Q: What surface of the target does the binder cover?

A: The target is the YdaS antitoxin of the YdaST toxin-antitoxin system from Burkholderiales. An antibody Fv covers one of its helices and the neighbouring helix ends and loops, a patch that mixes basic and hydrophobic side chains. Every structure and binding change here is a computational prediction, not an experimental observation.

Q: These are the sequences, numbered sequentially along each chain.

Target: MDQFANTVIDRLGGTSAVARICECKPPSVHQWRTDGIPKPRLQFLRVAYPKAFEGLDHLKPAQPVAA

Starting design: VH: QVQLPESGPRLVKPSETLSLTCSVSGESVSNSLYAWTWIRQHPGKGLEWIGNIYFKGVPVYSPSLKTRLTISIDTSKNQFYLRLNSATAADTAVYYCARIGGVGGPKDYDYEIMDVWGQGTTVTVSS VL: DIVMTQSPLSLPVTPGEPASISCRSSQSLLDYKGDNDLDWYLQKPGQSPQLLIYLASKRASGVPDRFSGSGSGTYFTLKISRVEAEDVGVYYCMQSLQPLITFGQGTKVEIK

Structure prediction before any mutation:
């Protein structure tokens, strides 16, 4: 589970709400809770809904792929 | 094949508005997988990012230009636009439009890169 | 704003020799997924810029394997293992960690 993605999605009103915002399907947004929000979607959400990202600098990202 | 020709007046008078159009073919400007960007390059200088516009018409602007800058999209014409008010000689540059999207592979839409560029158009701001 | 600083700004090269360009950012470019949001573009004389490297180290389609990128966090390097005449132009690093995109100043590579 990706804590950062889950927090953002929940602040925006949940999976169905984010799917409407991003014009994509709810199962895709649900998968983002595990995989993280894709970069183009993330940047759009940062610009359009900056309040959803306040105070999140301290949250750790999903575990990086080990080298 | 996606193409992004820039167009607009090549000469702009000081204090007037610099207006450019990027005409997109081969891709829809409303496709939520992509964003659209304006970049400029002053004579003999490097690249300067101007701003992006996302689907649904949401823009983000360079802080140095934002008070004078409007970027907009017209989905019916499949175009996006640059308007820079109160032009000065410092706005003389080559202006590029580009697509921000992914490359290759099934997860490439997860990466945000400028994969297609226009050919550039020179705008001179002079009396 | 994330400031991107390239070094050197001018790089005269001899064909067949290696070249190296560095890029330093004022903040870490590591994103929440653990990727470095640092890209390299080449602008050949008279042309629009073209992507060379994305995510610090991944070559774009069609880019020869003599180009390689490395680095993490705040310091990144583009290397050309054997410079060819067609590699002349201006190389830019770019960050896309935040929606406010910034470029380095550019490094002009030319044959001496």
């Amino acid at each position: 589970m990706d804590q950062f993605a889950n927090t953002v999605i929940d602040r925006l009103g949940g999976t169905s709400a984010v799917a409407r915002i991003c014009e994509c399907k709810p199962p895709s947004v649900h998968q983002w809770r595990t995989d993280g929000i894709p970069k183009p979607r993330l940047q759009f959400l940062r610009v359009a809904y900056p309040k959803a990202f306040e105070g999140l600098d301290h949250l750790k990202p999903a575990q990086p792929v080990a080298a | 094949q996606v193409q992004l020709p820039e167009s607009g007046p090549r000469l702009v008078k000081p204090s007037e508005t610099l207006s450019l159009t990027c005409s997109v073919s081969g891709e829809s400007v409303s496709n939520s997988l992509y964003a659209w960007t304006w970049i400029r390059q002053h004579p003999g200088k490097g690249l300067e990012w101007i701003g992006n516009i996302y689907f649904k018409g949401v823009p983000v602007y360079s802080p140095s230009l934002k008070t004078r800058l409007t970027i907009s999209i017209d989905t019916s014409k499949n175009q996006f636009y640059l308007r820079l008010n109160s032009a000065t000689a410092a706005d003389t540059a080559v202006y590029y439009c580009a697509r921000i999207g992914g490359v290759g592979g099934p997860k490439d839409y997860d990466y945000e890169i400028m994969d297609v560029w226009g050919q550039g158009t020179t705008v001179t701001v002079s009396s | 704003d994330i400031v991107m600083t390239q070094s050197p700004l001018s790089l005269p090269v001899t064909p067949g020799e290696p070249a190296s360009i560095s890029c330093r950012s004022s903040q870490s470019l590591l994103d929440y997924k653990g990727d470095n949001d640092l890209d390299w573009y080449l602008q050949k004389p008279g042309q629009s810029p073209q992507l060379l490297i994305y995510l610090a180290s991944k070559r774009a389609s069609g880019v020869p394997d003599r180009f390689s990128g490395s680095g993490s966090g705040t310091y990144f390097t583009l290397k050309i293992s054997r410079v060819e005449a067609e590699d002349v132009g201006v190389y830019y690093c770019m960050q896309s960690l935040q929606p406010l995109i910034t470029f380095g100043q550019g490094t002009k590579v030319e044959i001496k």

What does light-chain Ile101Tyr, in CDR-L3, do?

A: Predicted binding is reduced. Ile101 has no steady contact with the target, and the mutant cannot be placed reliably, so contacts offer no explanation. The starting sequence remains the working design.

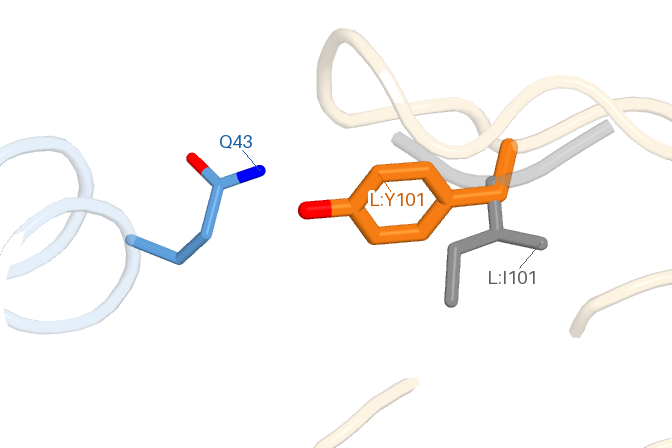
Light-chain Ile101Tyr is laid onto the earlier pose near target Gln43, with the old side chain gray, the new one orange and target residues blue. In every panel, a dashed line is a polar contact in that particular model; a bond that most other predictions lack is treated as absent in the text.

Q: And heavy-chain Tyr109Ile, in CDR-H3?

A: Predicted binding is essentially unchanged. Tyrosine rests against target Pro38, whereas isoleucine only grazes target Pro40. The ring's contact seems dispensable, but nothing is gained, so Tyr109 stays.

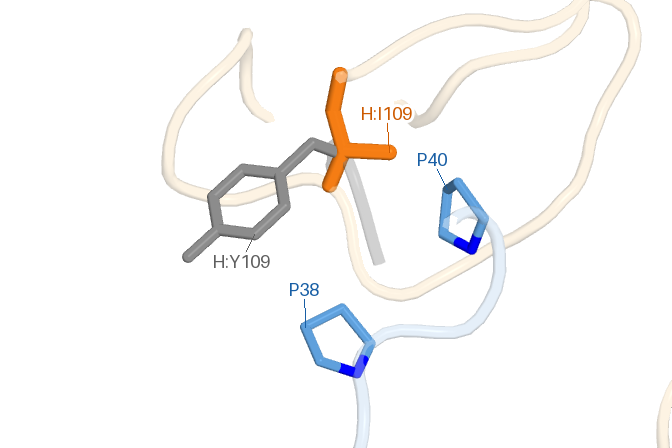
Heavy-chain Tyr109Ile is shown with target Pro38 and Pro40.

Q: What about heavy-chain Ser32Asp, in CDR-H1?

A: It is predicted to impair binding severely. Ser32 hydrogen-bonds to target Arg41 through both backbone and side chain, and the mutant has no dependable pose. Aspartate might seem a natural partner for arginine, but the site may suit only a small neutral group, particularly with target Glu23 nearby.

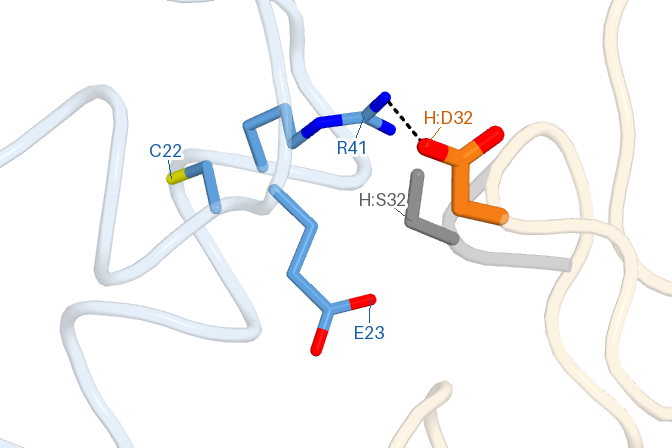
Heavy-chain Ser32Asp is shown with target Cys22, Glu23 and Arg41.

Q: How does heavy-chain Pro59Thr, in CDR-H2, fare?

A: It is predicted to be tolerated. Either residue only brushes target Val47. A salt bridge appears elsewhere, between heavy-chain Lys107 and target Asp35, with no net benefit, and the replacement is not kept.

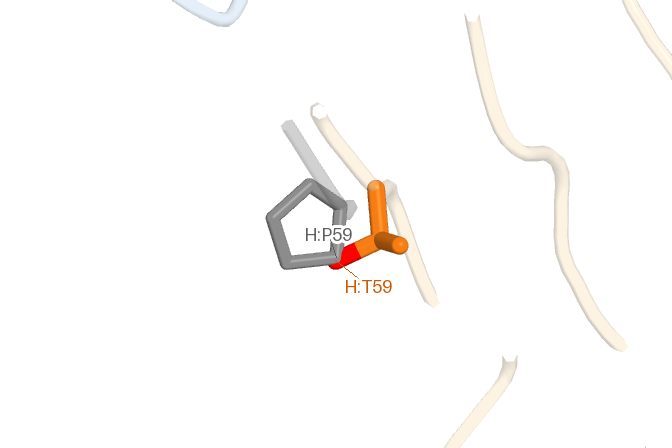
Heavy-chain Pro59Thr is shown with no target residue close enough to be drawn.

Q: And heavy-chain Tyr54Thr, in the same loop?

A: The mutant scores far below the working design. Tyr54 lies against Gln43, Phe44 and Val47 of the target helix. No reliable pose emerges with threonine, which is probably too short to cover the surface that the ring spans.

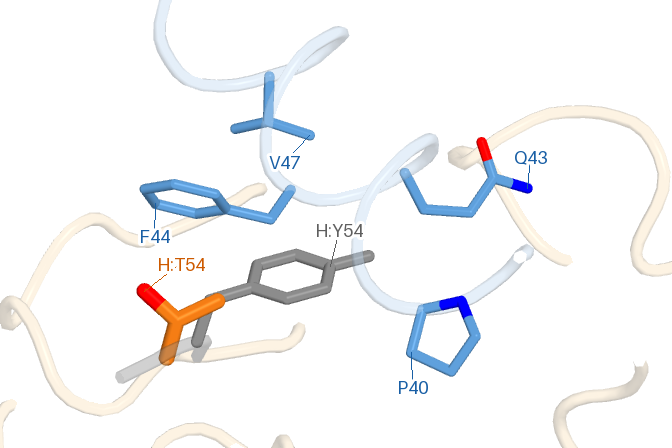
Heavy-chain Tyr54Thr is laid onto the earlier pose beside target Pro40, Gln43, Phe44 and Val47.

Q: What happens with heavy-chain Ser32Asn and Tyr54Asp together?

A: Predicted binding is greatly reduced, and the binder's placement becomes uncertain. The pair alters the serine that bonds to target Arg41 and puts a charge where a ring meets target Phe44 and Val47. Either change could be costly, and their shares cannot be separated.

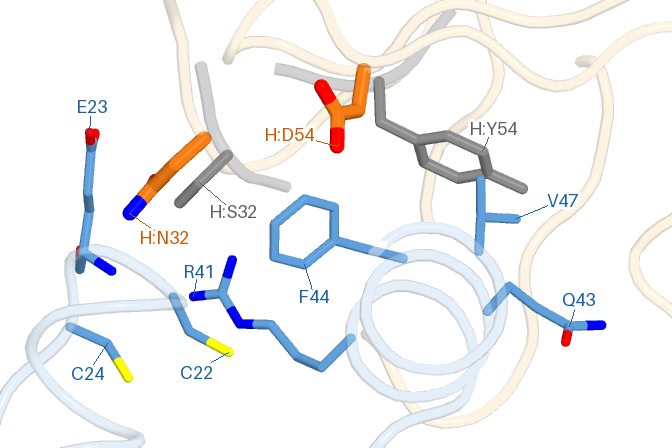
Heavy-chain Ser32Asn and Tyr54Asp are laid onto the earlier pose near target Glu23, Arg41, Phe44 and Val47.

Q: And light-chain Tyr32Leu with Gly34Phe, both in CDR-L1?

A: The combination is predicted to be very damaging. Tyr32 nestles among target Asp2, Phe4, Gly36, Ile37, Leu42 and Pro61 and hydrogen-bonds to the Ile37 backbone, while Gly34 just skims target Pro64. The mutant has no trustworthy pose. Losing the ring could be responsible, but so could adding bulk at a glycine.

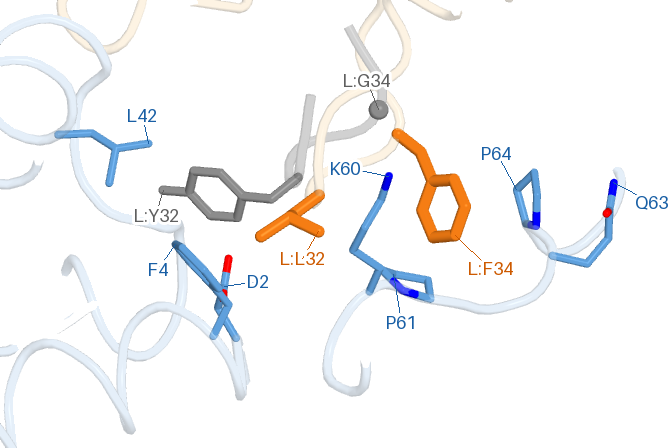
Light-chain Tyr32Leu and Gly34Phe are shown near target Phe4, Leu42, Pro61 and Pro64.

Q: What does light-chain Asp31Tyr, also in CDR-L1, do?

A: It scores about level with the working design. Aspartate makes only glancing contact with target Lys39 and Pro61, while tyrosine settles against Lys39 and Leu42. Its neighbour, light-chain Tyr32, gives up target Gly36 and Leu42 while gaining Lys60 and a hydrogen bond to Asp2. The gains and losses appear to cancel, and Asp31 stays.

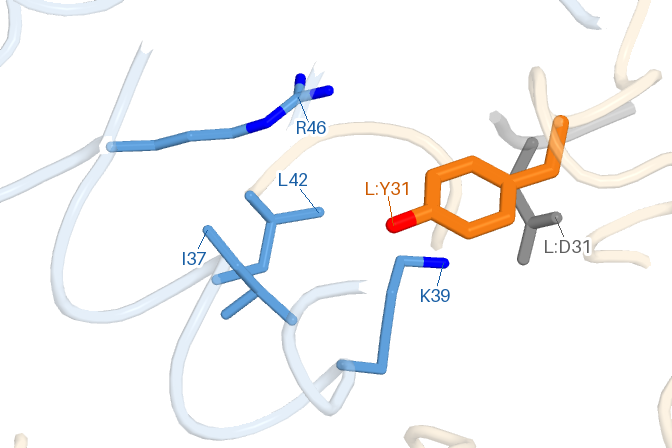
Light-chain Asp31Tyr is shown with target Ile37, Lys39, Leu42 and Arg46.

Q: And light-chain Pro99Val, in CDR-L3?

A: This replacement is predicted to impair binding. Proline fits against target Gln43, Arg46 and Val47, but valine hardly reaches Gln43. Backbone hydrogen bonds from light-chain Ser96 to target Gln43 and from heavy-chain Ser32 to target Arg41 also disappear. Proline's rigid ring may both fill the site and set the loop's shape.

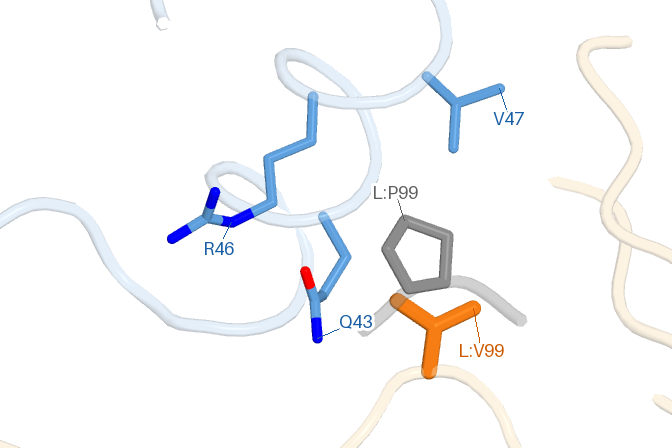
Light-chain Pro99Val is shown with target Gln43, Arg46 and Val47.

Q: How about heavy-chain Phe55His, in CDR-H2, with heavy-chain Glu112Tyr, in CDR-H3?

A: Predicted binding is improved, and this mutant becomes the working design. Phe55 lies against target Cys22, Glu23 and Phe44. Histidine keeps Glu23 and Phe44 and hydrogen-bonds to the target Ile21 backbone, a bond that heavy-chain Lys56 gives up. Tyr112 adds target Pro40 to the Gln43 contact that glutamate makes, and light-chain Lys33 gains a hydrogen bond to the target Ile37 backbone. This comparison cannot credit either replacement alone.

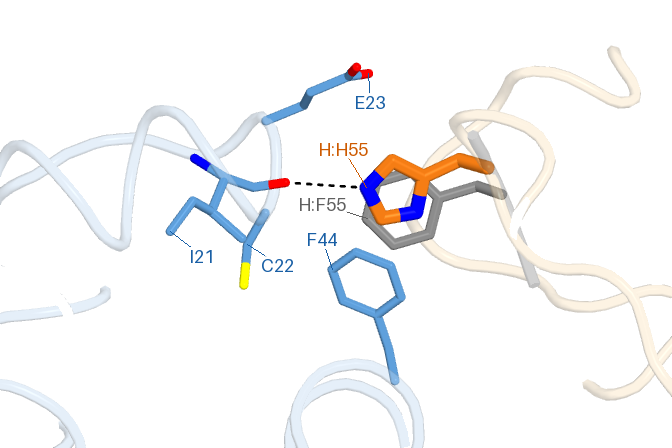
Heavy-chain Phe55His is shown with target Ile21, Cys22, Glu23 and Phe44.

Q: On that background, what does light-chain Pro99Glu do?

A: The mutant scores below the working design. Glutamate keeps target Val47 but loses Gln43 and Arg46, forming no salt bridge with the arginine. Heavy-chain His55 also loses its bond to target Ile21. Opposite charge seems a poor substitute for proline's fit.

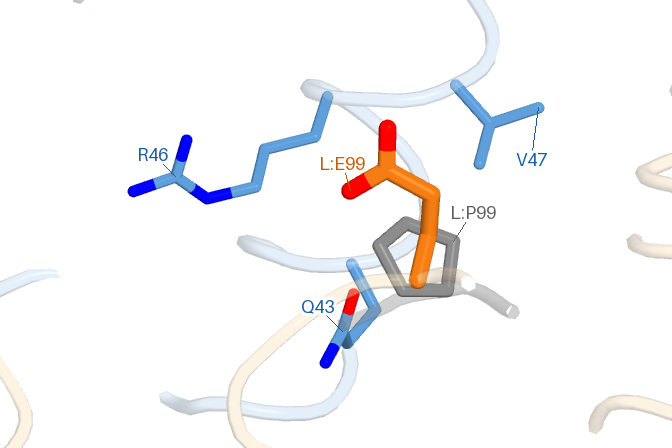
Light-chain Pro99Glu is shown with target Gln43, Arg46 and Val47.

Q: And light-chain Pro99Leu?

A: Predicted binding is sharply reduced. Leucine still meets target Gln43 and Val47 but not Arg46. Farther away, heavy-chain His55 loses target Ile21 and Glu23, and light-chain Lys33 loses target Gly36. Valine, glutamate and leucine all give up Arg46 and disturb distant contacts, which suggests that proline helps seat the whole antibody.

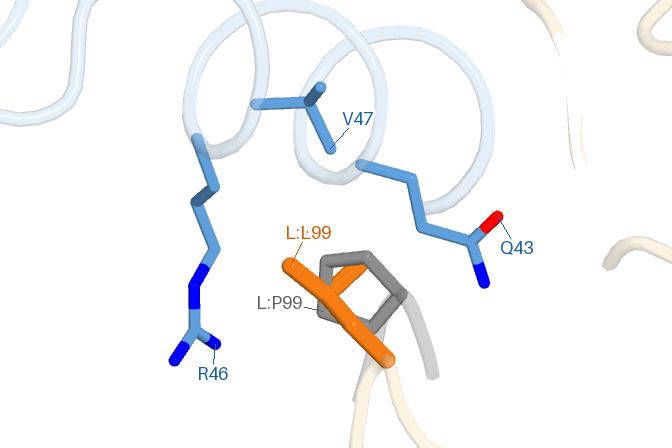
Light-chain Pro99Leu is shown with target Gln43, Arg46 and Val47.

Q: What about heavy-chain His55Tyr?

A: It is predicted to be tolerated, with no clear gain. Tyrosine likewise hydrogen-bonds to the target Ile21 backbone and leans on Glu23 and Phe44. Either polar ring appears to serve here, and His55 is retained.

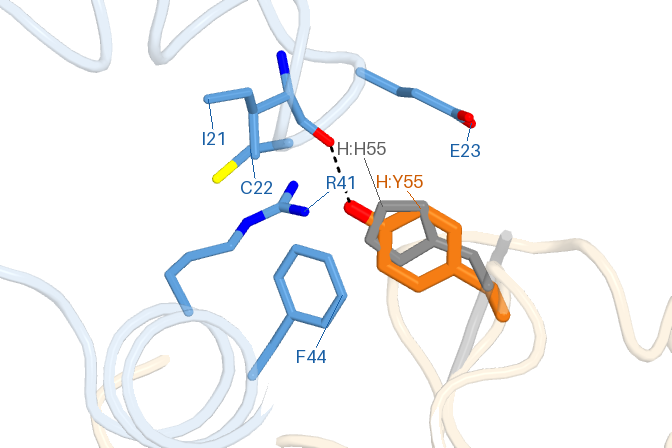
Heavy-chain His55Tyr is shown with target Ile21, Cys22, Glu23, Arg41 and Phe44.

Q: And light-chain Leu97Val, in CDR-L3?

A: It is predicted to be advantageous and joins the working design. The Leu97 backbone hydrogen-bonds to target Gln43 and Arg46, and valine keeps only the Arg46 bond. The gains lie elsewhere: light-chain Ser96 adds a hydrogen bond to target Lys39, heavy-chain Lys56 recovers its bond to target Ile21, and heavy-chain His55 reaches target Cys22. The smaller, branched side chain may let the loops settle more snugly.

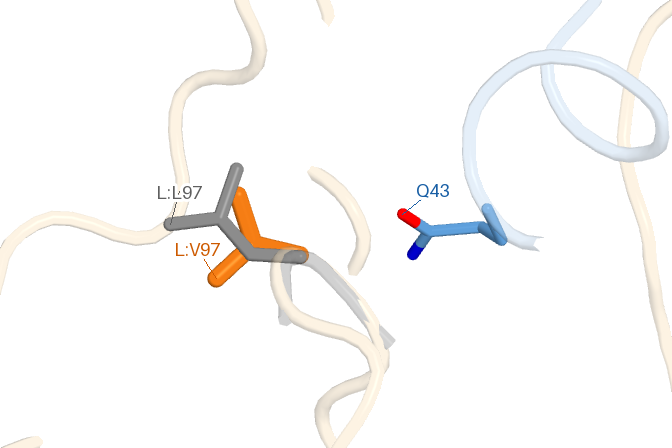
Light-chain Leu97Val is shown with target Gln43.

Q: How does light-chain Lys33Leu, in CDR-L1, fare?

A: It is predicted to impair binding heavily. Lysine lies along target Gly36 and hydrogen-bonds to the Ile37 backbone, whereas leucine makes only faint contacts in that area. Heavy-chain His55 and Lys56 both lose their bonds to target Ile21, although Lys56 gains a salt bridge with Glu23. Exposed backbone probably calls for a hydrogen-bond donor, which leucine's side chain lacks.

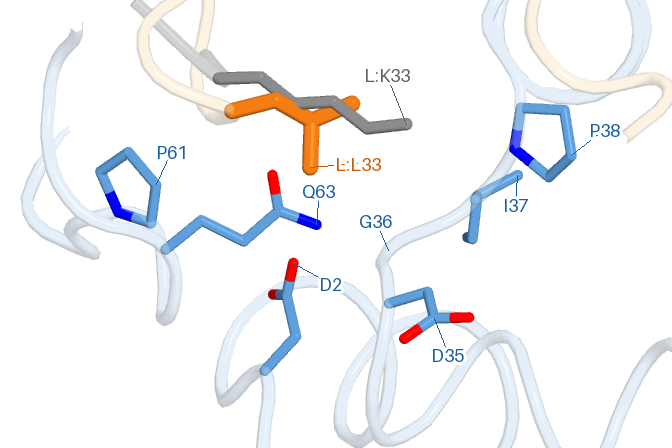
Light-chain Lys33Leu is shown near target Asp35, Gly36, Ile37 and Pro38.

Q: What does light-chain Asp31Tyr do in the present working design?

A: Here predicted binding is reduced. Aspartate has no steady contact, and tyrosine again meets target Lys39 and Leu42. However, heavy-chain Tyr111 loses target Lys39, heavy-chain His55 loses Cys22, and heavy-chain Lys56 trades its Ile21 bond for a salt bridge with Glu23. In both backgrounds, the added ring seems to gain contacts at the expense of others.

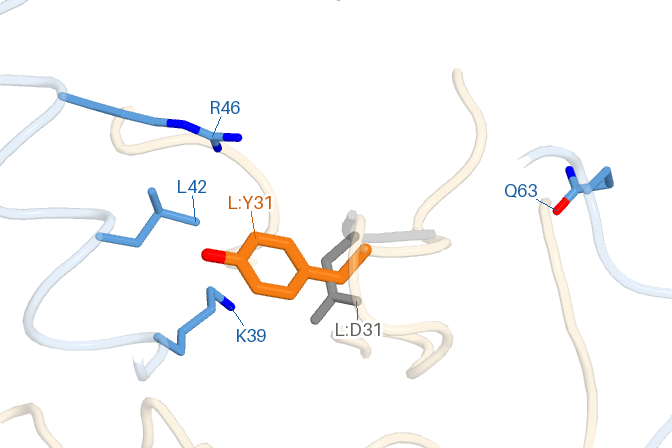
Light-chain Asp31Tyr is shown with target Lys39, Leu42, Arg46 and Gln63.

Q: And heavy-chain Ser32Asp with light-chain Ser28Thr, in CDR-L1?

A: This mutant scores far below the working design and cannot be positioned with confidence. Ser32 now hydrogen-bonds to the backbone of target Cys22 and Glu23 as well as to Arg41, while Ser28 only grazes target Gln63. Ser32Asp is the likelier cause, since it is very damaging alone in the starting design.

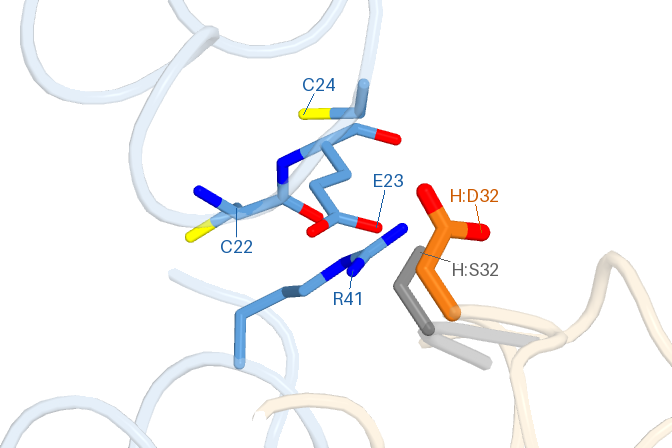
Heavy-chain Ser32Asp is laid onto the earlier pose near target Cys22, Glu23, Cys24 and Arg41.

Q: What about heavy-chain Tyr112Glu?

A: Predicted binding is improved, and the replacement is kept. Tyrosine touches target Pro40, while the restored glutamate lies against both Pro40 and Lys39. An acid plausibly suits this basic stretch, though no salt bridge is seen. This also suggests that the earlier paired gain comes from Phe55His, although the backgrounds differ.

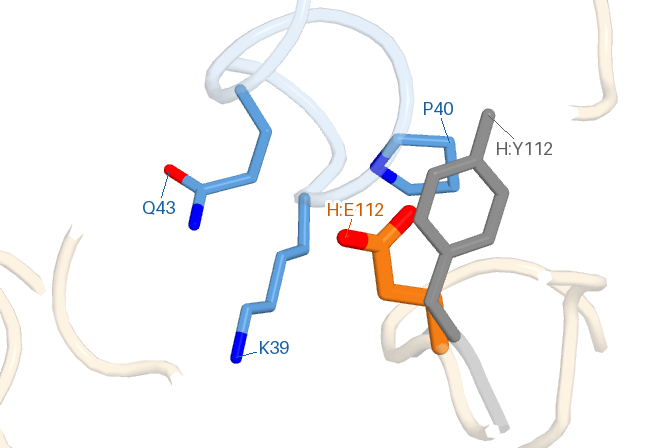
Heavy-chain Tyr112Glu is shown with target Lys39, Pro40 and Gln43.

Q: Which design is best overall?

A: That latest mutant, which differs from the start by heavy-chain Phe55His and light-chain Leu97Val. Its predicted binding is far above the starting design's, and its interface is modelled with confidence.

Final design: VH: QVQLPESGPRLVKPSETLSLTCSVSGESVSNSLYAWTWIRQHPGKGLEWIGNIYHKGVPVYSPSLKTRLTISIDTSKNQFYLRLNSATAADTAVYYCARIGGVGGPKDYDYEIMDVWGQGTTVTVSS VL: DIVMTQSPLSLPVTPGEPASISCRSSQSLLDYKGDNDLDWYLQKPGQSPQLLIYLASKRASGVPDRFSGSGSGTYFTLKISRVEAEDVGVYYCMQSVQPLITFGQGTKVEIK

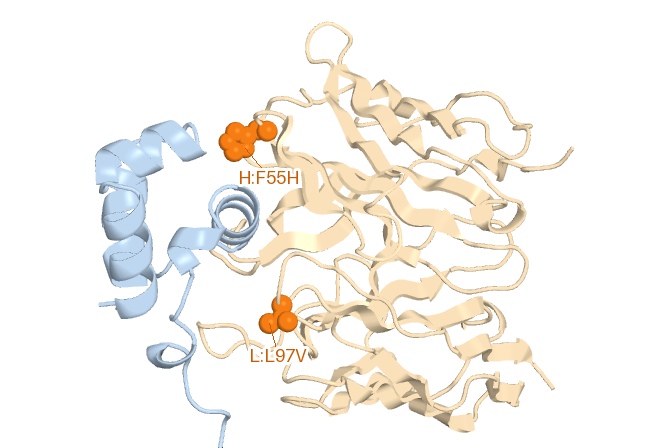
The whole final complex has the target in pale blue, the binder in pale orange and the side chains that differ from the start as orange spheres.

Q: What does this target want from a binder?

A: Along the target helix, the predictions favor a broad ring at heavy-chain 54, over Gln43, Phe44 and Val47, and proline at light-chain 99, against Gln43, Arg46 and Val47. They prefer valine to leucine at light-chain 97, whose backbone bonds to Arg46. Around target Lys39 they favor glutamate over tyrosine at heavy-chain 112, alongside the salt bridge from light-chain Asp37 and hydrogen bonds from light-chain Ser96.

At the edges of the patch, they favor side chains that can bond to the target's backbone: histidine or tyrosine at heavy-chain 55 for Ile21, serine at heavy-chain 32 for Cys22 and the nearby Arg41, and lysine at light-chain 33 for Ile37. Light-chain Tyr32 also bonds to Ile37 and looks worth keeping, though it is never replaced alone.

They weigh against aspartate at heavy-chain 32, a small side chain at heavy-chain 54, leucine at light-chain 33, replacing light-chain Pro99, and tyrosine at light-chain 31 or 101. Heavy-chain 59 and 109 tolerate the replacements tried but show no predicted gain.